# Designing a minibinder for an ankyrin repeat protein

The target is an ankyrin repeat domain-containing protein from Pseudomonadota.

Target sequence: MQNLTKEQTLIEAIKQGDFYNVLDLVSQGVDLNFHDENLDTVFSIAAHYGQIKILEYLAANMKKNTHRHIDLSSNH

Starting binder: SSSLLRAIKKQRYIDQLKALAARAKGGGNSEEIYAEAREVLKEALEAAGFEEKEAEKIAKEGIERNSKQISVEELLEAIESLVRTLLA

Predicted starting complex, target first:
């Protein structure tokens, strides 16, 4: 029996465009902040597989601090 | 003030995407349209707080993959929706 982590399951759901499985996994609290050896994020994986609606959902659902090396985020 | 700046940038990106959609409808060169859309999306991602290298990767790969799967007009519509979400 193959045991996938929730992160691995999320990646597969993104690749397949399985929007409802993505929603379900996010509701279970899956970690959205992982990076693989290529520094891929859930956002770049979604983009790579053409899943713009999943990308939009992930962006809307995730509260990202805007401190990923962007000077304009320090305006407030 | 950062909220106002974000709103101004959001509207500018949306206007640019609408102009690209009009060019697509008028038979404009798809490769040129994709290149301009990629820059708009990259800038919107950076404005939303993504690192430049990640924003560039997302924009390049997202447009490249989707250009093979949906029409130019459908892609521009999806990008506009994403920009509105990113900079809401």
């Amino acid at each position: 029996m193959q045991n996938l982590t929730k992160e691995q399951t999320l990646i597969e759901a993104i690749k397949q465009g399985d929007f409802y499985n993505v929603l379900d996994l996010v509701s279970q609290g899956v970690d959205l902040n992982f990076h693989d050896e290529n520094l891929d994020t859930v956002f770049s994986i979604a983009a790579h597989y053409g899943q713009i609606k999943i990308l939009e959902y992930l962006a809307a659902n995730m509260k990202k601090n805007t401190h990923r090396h962007i000077d304009l985020s320090s305006n407030h | 003030s950062s909220s106002l700046l974000r709103a101004i940038k959001k509207q500018r990106y949306i206007d640019q995407l609408k102009a690209l959609a009009a060019r697509a409808k008028g038979g404009g060169n798809s490769e040129e349209i994709y290149a301009e859309a990629r820059e708009v999306l990259k800038e919107a991602l950076e404005a939303a707080g993504f690192e430049e290298k990640e924003a560039e990767k997302i924009a390049k790969e997202g447009i490249e993959r989707n250009s093979k799967q949906i029409s130019v007009e459908e892609l521009l519509e999806a990008i506009e929706s994403l920009v509105r979400t990113l900079l809401a």

All structures and outcomes here are computed predictions about the binding interface, not measurements.

## Step 1: Ser2 to Asp, Glu51 to Tyr, Gly62 to Asp

The binder's Ser2 and Glu51 make no steady target contact, while Gly62, in helix 3, grazes the target's Ala47. What do two new acids and an aromatic ring do?

Prediction: The variant ranks far lower than the starting design and cannot be placed reliably. Asp62 may force a charge against a nonpolar spot, though any of the changes could contribute.

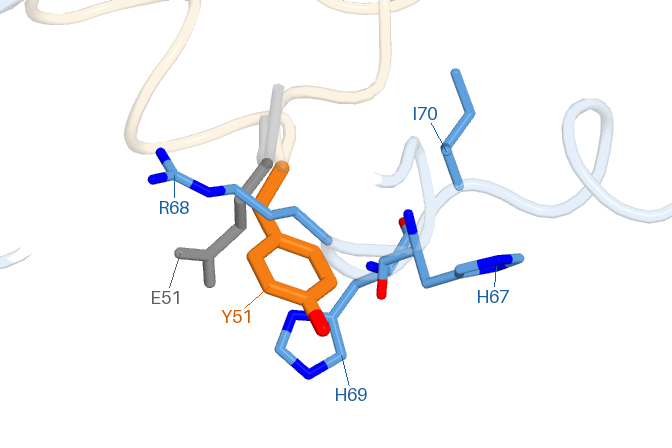
Glu51 to Tyr, overlaid on the starting pose near target residues His67 to Ile70, with the old side chain gray, the new one orange and the target's residues blue. Dashes in these pictures mark polar contacts in a single prediction; only those that persist from model to model count as bonds in the text.

## Step 2: Glu46 to Asp, Ala48 to Glu, Phe50 to Ile

Of these binder residues, only Phe50, in a loop, holds a contact, resting against the target's Phe43. How does the design fare with that ring replaced and helix 2 altered?

Prediction: It is expected to be a weaker binder, and its position on the target is uncertain. Losing an aromatic pairing is one possible cause.

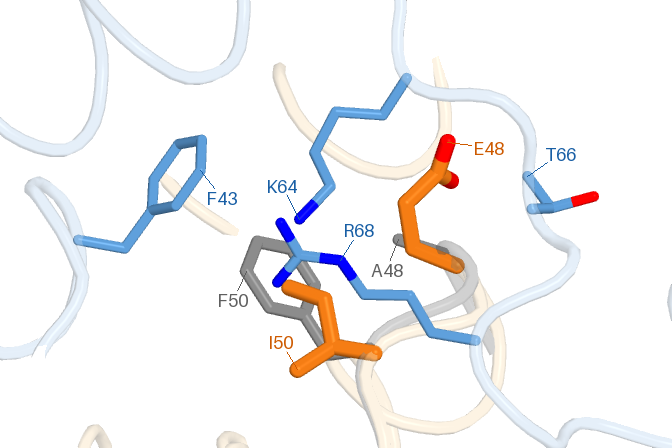
Phe50 to Ile and Ala48 to Glu, overlaid on the starting pose near the target's Phe43, Lys64, Thr66 and Arg68.

## Step 3: Gly62 to Ala

The binder's Gly62 only just reaches the target's Ala47. What difference does one methyl group make?

Prediction: The design ranks far higher and becomes the incumbent. Ala62 sits against the target's Ala47, as does the binder's Glu61, which gives up its hydrogen bond to the target's His48. The methyl probably fills a small gap, and alanine also stabilizes helices better than glycine.

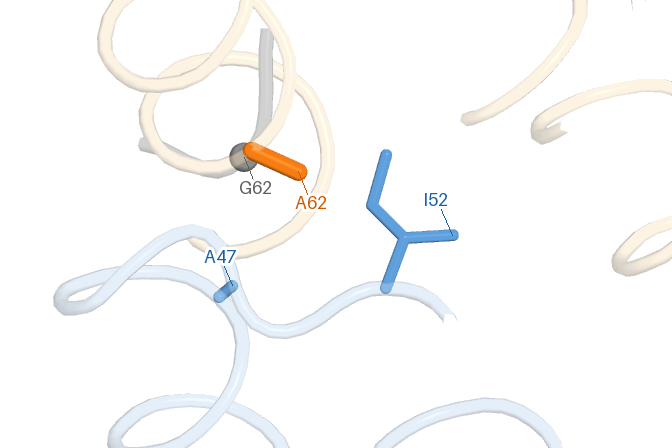
Gly62 to Ala beside the target's Ala47 and Ile52.

## Step 4: Glu46 to Thr, Ala48 to Leu, Ile58 to His

In the binder, Glu46 has no steady partner, Ala48 brushes the target's Ile70, and Ile58 in helix 3 covers the target's Phe43, Ser44 and Ala47. What follows when all three change?

Prediction: A weaker binder than the incumbent is expected. Leu48 reaches the target's Phe43 and Leu55, but His58 leaves Phe43 to lie against Ala47 and His48. The binder shifts, breaking Lys57's salt bridge to the target's Asp40. Polar histidine may suit this greasy patch poorly.

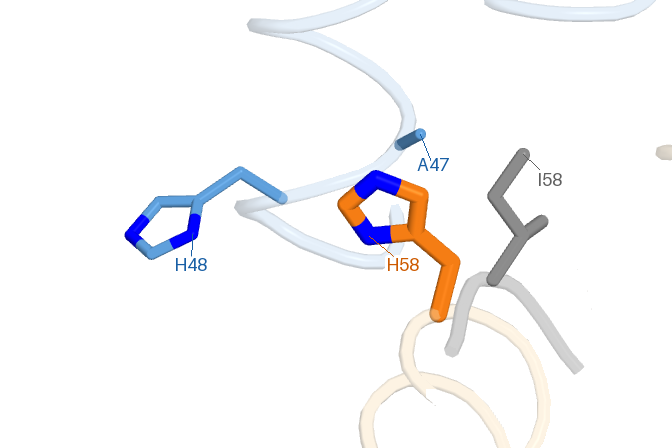
Ile58 to His near the target's Ala47 and His48, with the old binder overlaid on the new pose.

## Step 5: Ser2 to Asn, Glu46 to Leu, Asn66 to Gln

The binder's Ser2 and Glu46 lack steady contacts. Asn66, in helix 3, hydrogen-bonds to the backbone of the target's Gly50 and touches both Gly50 and Ile52. How does a longer amide compare, with the other two changes alongside?

Prediction: This combination ranks lower. Gln66 keeps the hydrogen bond and the Ile52 contact but no longer nestles against Gly50, and the binder's Ala62 leaves the target's Ala47. The extra length may lift helix 3 away.

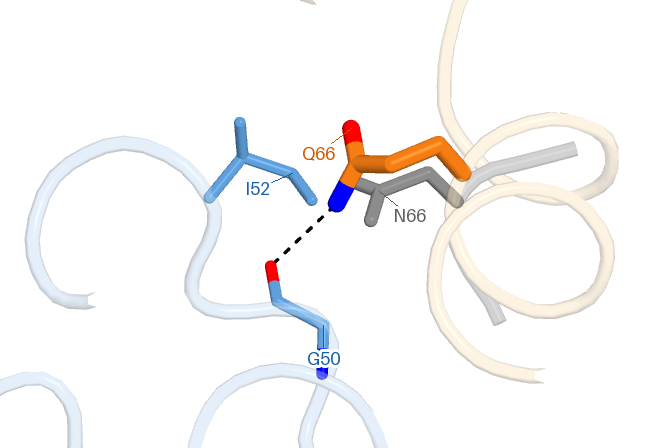
Asn66 to Gln beside the target's Gly50 and Ile52.

## Step 6: Ile58 to Leu

The binder's Ile58 lies across the target's Phe43, Ser44 and Ala47. Does it matter where the side chain branches?

Prediction: The leucine version is expected to be a far weaker binder. It touches the same target residues, so the contacts do not explain the drop. Isoleucine's shape may simply fit more closely.

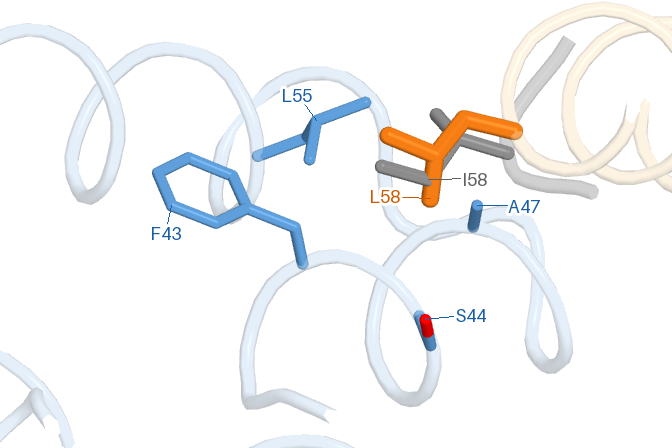
Ile58 to Leu among the target's Phe43, Ser44, Ala47 and Leu55.

## Step 7: Arg65 to Asn, Asn66 to Ala, Ala78 to Gln

The binder's Arg65 hydrogen-bonds to the target's His48 and touches Gly50, Asn66 bonds to Gly50's backbone and touches Ile52, and Ala78 in helix 4 also meets Ile52. What happens when the first two shrink and the third grows?

Prediction: The result ranks higher, and all three changes carry forward into the new incumbent. Asn65 keeps a hydrogen bond to the backbone of the target's His48, Ala66 lies against Gly50 and Ile52, and Gln78 spans Ile52 and Lys53.

The binder resettles, losing its links to the target's Asp40 and Thr41. In exchange, its Leu45 meets the target's Phe43, its Glu61 bonds to His48 again, and its Ala62 forms a backbone-to-backbone hydrogen bond with Ala47. Shorter side chains may let helix 3 approach more closely, but no single change can take the credit.

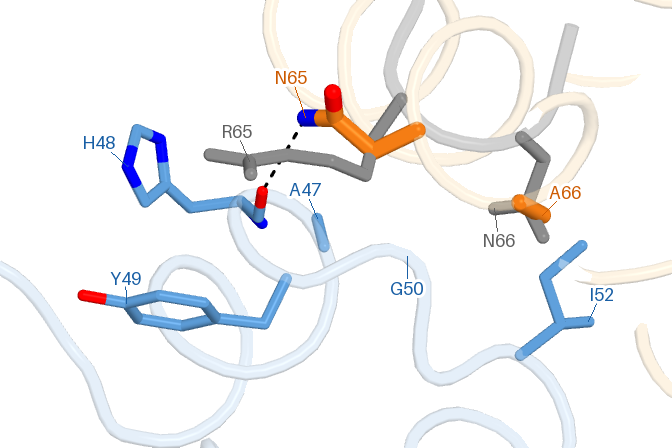
Arg65 to Asn and Asn66 to Ala along target residues Ala47 to Gly50 and Ile52.

## Step 8: Arg6 to Tyr, Gln78 to His, Leu82 to Asn

The binder's Arg6 sits near a like charge, the target's Lys63. In helix 4, Gln78 touches the target's Ile52 and Lys53, and Leu82 covers Ile52, Leu55 and Glu56. How does removing that charge balance against reshaping the helix surface?

Prediction: The variant ranks far lower. Tyr6 finds no partner, and His78 touches only the target's Ile52. Asn82 bonds to the backbone of Ile52 and Glu56 but loses Leu55. Those bonds probably cannot repay the lost hydrophobic contact.

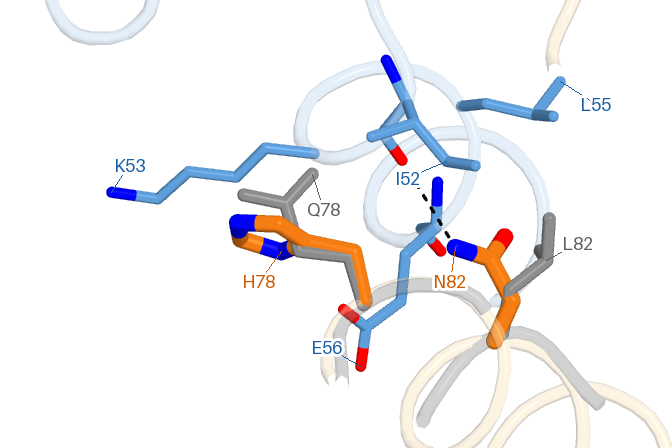
Leu82 to Asn and Gln78 to His near the target's Ile52, Lys53, Leu55 and Glu56.

## Step 9: Ala66 to Leu

The binder's Ala66 rests on the target's Gly50 and Ile52. What does a larger hydrophobic group do here?

Prediction: It is expected to make a far weaker binder. Leu66 touches only Ile52, and the pose moves. Links to the target's Asp40 and Thr41 return, but the binder's Ala62 loses its backbone bond to the target's Ala47. Leucine likely wedges the surfaces apart.

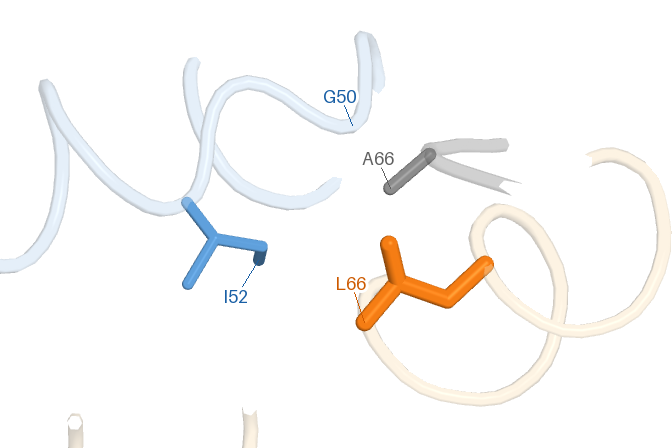
Ala66 to Leu beside the target's Gly50 and Ile52.

## Step 10: Gln78 to Phe

The binder's Gln78 lies along the target's Ile52 and Lys53. How does an aromatic ring compare?

Prediction: Phenylalanine ranks far lower. It contacts the target's Ile52, Leu55 and Glu56, but the binder shifts, and both Ile58 and Ala62 lose the target's Ala47. The rigid ring seems to find its own contacts at helix 3's expense.

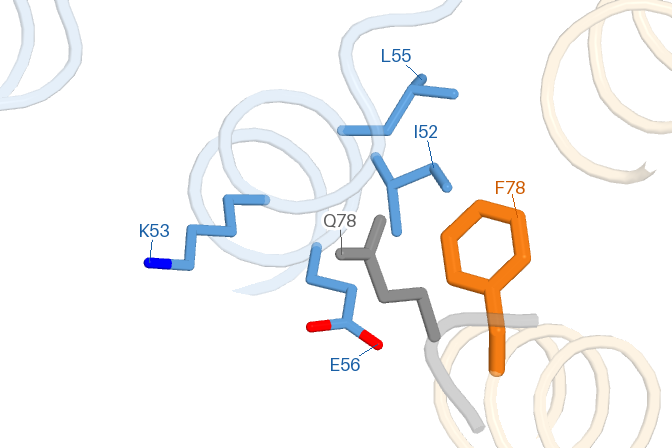
Gln78 to Phe near the target's Ile52, Lys53, Leu55 and Glu56.

## Step 11: Glu54 to Phe, Gln78 to His, Leu82 to Asp

The binder's Glu54, in helix 3, touches the target's Ser73 and hydrogen-bonds to Ser74, while Gln78 and Leu82 share the target's Ile52. What comes of changing both helices?

Prediction: A far weaker binder is expected, with no dependable docking position. Phe54 cannot make glutamate's side-chain hydrogen bonds, and Asp82 would put a charge on a hydrophobic patch beside the target's acidic Glu56. Either might contribute.

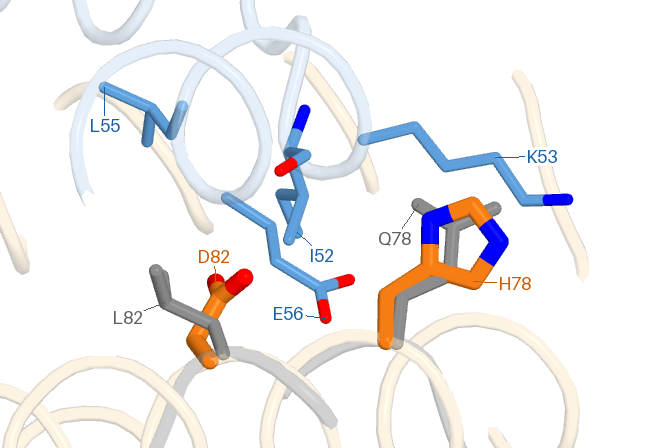
Leu82 to Asp and Gln78 to His, overlaid on the incumbent's pose near the target's Ile52, Lys53, Leu55 and Glu56.

## Step 12: Ala48 to Leu, Glu61 to Val, Gln78 to Tyr

The binder's Ala48 now has no steady contact, Glu61 leans on and hydrogen-bonds to the target's His48, and Gln78 meets the target's Ile52 and Lys53. How does a more hydrophobic set fare?

Prediction: It ranks far lower, and its placement is uncertain. Valine cannot supply the bond to His48, and tyrosine may crowd the interface as phenylalanine seems to.

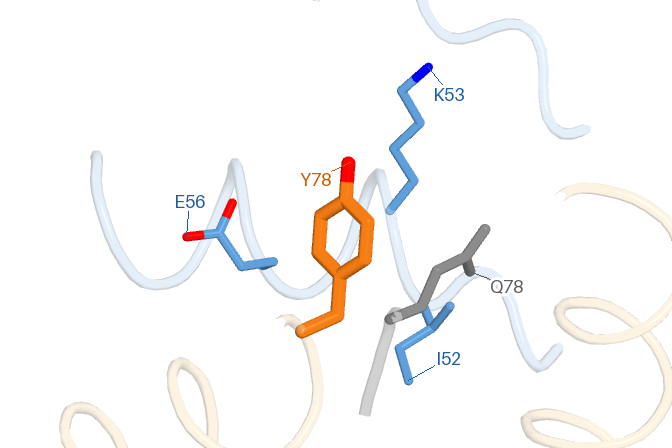
Gln78 to Tyr near the target's Ile52, Lys53 and Glu56.

## Step 13: Ile79 to Leu

The binder's Ile79, in helix 4, touches the target's Ile52. Does branching matter at this position?

Prediction: The two designs rank about level, so the incumbent stays. Leu79 keeps the Ile52 contact, and the binder's Leu75 joins it. This spot appears less particular about shape than position 58.

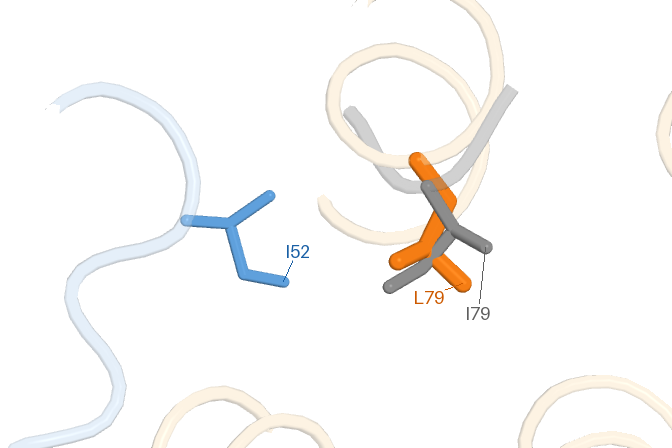
Ile79 to Leu beside the target's Ile52.

## Step 14: Ala62 to Lys, Gln78 to Leu, Ala88 to Thr

The binder's Ala62 sits against the target's Ala47 and bonds to its backbone, Gln78 touches the target's Ile52 and Lys53, and the backbone of the terminal Ala88 bonds to the target's Lys63. What do these replacements bring?

Prediction: The design is expected to be a far weaker binder, and no convincing complex emerges. A long, charged lysine probably cannot fit where alanine does, although the other changes may share the blame.

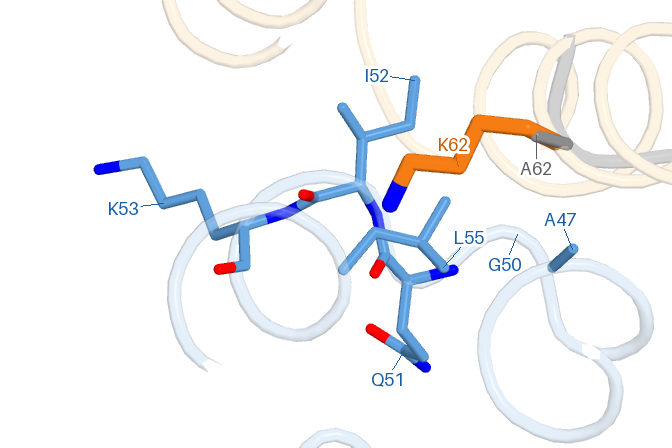
Ala62 to Lys, overlaid on the incumbent's pose near the target's Ala47, Gly50, Ile52 and Leu55.

## Step 15: Phe50 to Ile, Asn65 to Asp, Gln78 to Asn

The binder's Phe50 touches the target's Phe43, Leu72 and Ser73, Asn65 bonds to the backbone of the target's His48, and Gln78 reaches the target's Ile52 and Lys53. How do chemically related substitutes do?

Prediction: Together they rank far lower, without a trustworthy pose. Aspartate cannot donate a hydrogen bond as asparagine does, and the other two replacements have less reach. Their separate effects remain unresolved.

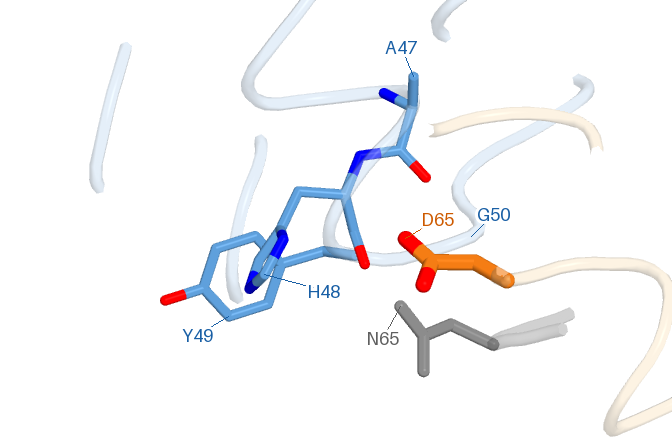
Asn65 to Asp near target residues Ala47 to Gly50.

## Step 16: Leu86 to Asp

Near the end of helix 4, the binder's Leu86 bonds to the target's Lys63 through its backbone. What does an acidic side chain do near that lysine?

Prediction: The expected result is a far weaker binder. Asp86 makes no steady contact, the pose shifts, and the binder's Leu45 and Ile58 leave the target's Phe43. Leucine may help hold the binder's own helices in place.

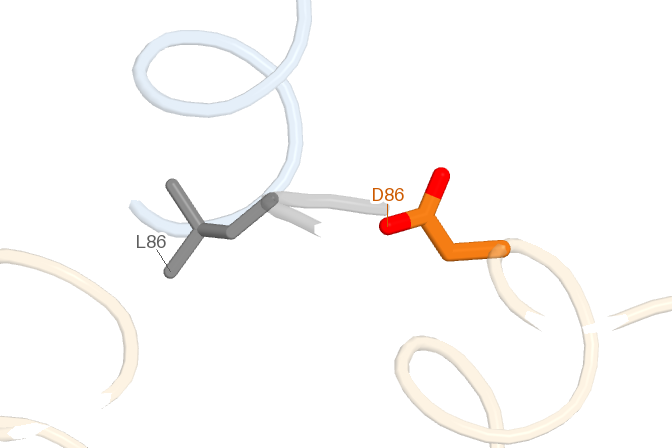
Leu86 to Asp, with the old binder overlaid on the new pose.

## Step 17: Arg6 to Asn, Ala48 to Ser, Leu86 to Gln

The binder's Arg6 is close to the target's Lys63, Leu86 bonds to that lysine through its backbone, and Ala48 has no steady partner. How do three neutral polar residues compare?

Prediction: They rank lower. Gln86 keeps the backbone bond and touches the target's Ala59, but the binder moves, parting its Leu45 from the target's Phe43 and its Glu61 from His48. This also fits a structural role for Leu86, without isolating it.

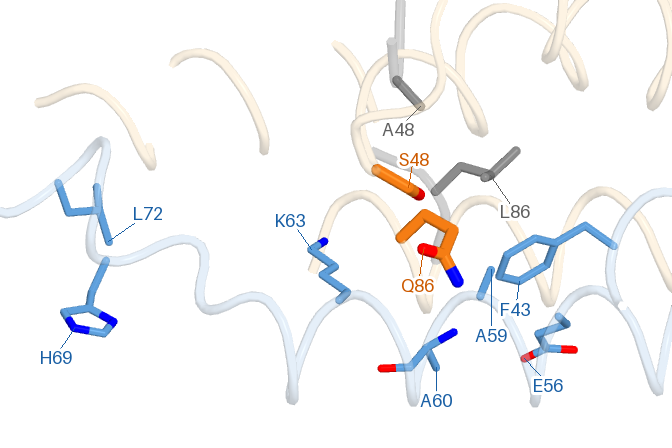
Leu86 to Gln and Ala48 to Ser, with target residues including Phe43, Ala59 and Lys63.

## What this target wants from a binder

The best design comes from step 7 and ranks far higher than the start, with a confidently predicted interface. It carries Gly62 to Ala, Arg65 to Asn, Asn66 to Ala and Ala78 to Gln.

Final binder: SSSLLRAIKKQRYIDQLKALAARAKGGGNSEEIYAEAREVLKEALEAAGFEEKEAEKIAKEAIENASKQISVEELLEQIESLVRTLLA

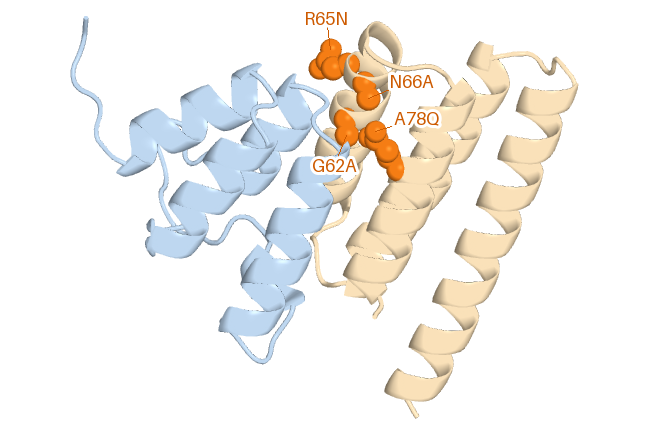
The whole final complex, with the target pale blue, the binder pale orange and the changed side chains as orange spheres.

The predictions favor a close fit along the binder's helix 3: isoleucine at 58 against the target's Phe43 and Ala47, alanine at 62 against Ala47, and alanine at 66 over Gly50 and Ile52. The binder's Leu45 and Phe50 add hydrophobic cover for Phe43, while its Glu61 and Asn65 hydrogen-bond to the target's His48.

On helix 4, the favored design has flexible Gln78, isoleucine or leucine at 79, and Leu82 around the target's Ile52. The binder's Ser81 and Thr85 hydrogen-bond to the target's Glu56, and its terminal backbone engages Lys63.

Single changes argue against leucine at binder positions 58 and 66, phenylalanine at 78 and aspartate at 86. Combined changes suggest, less firmly, avoiding charge at 62, polar residues at 82 and loss of the ring at 50. Above all, the predictions favor side chains that keep helix 3 seated against the target's Ala47.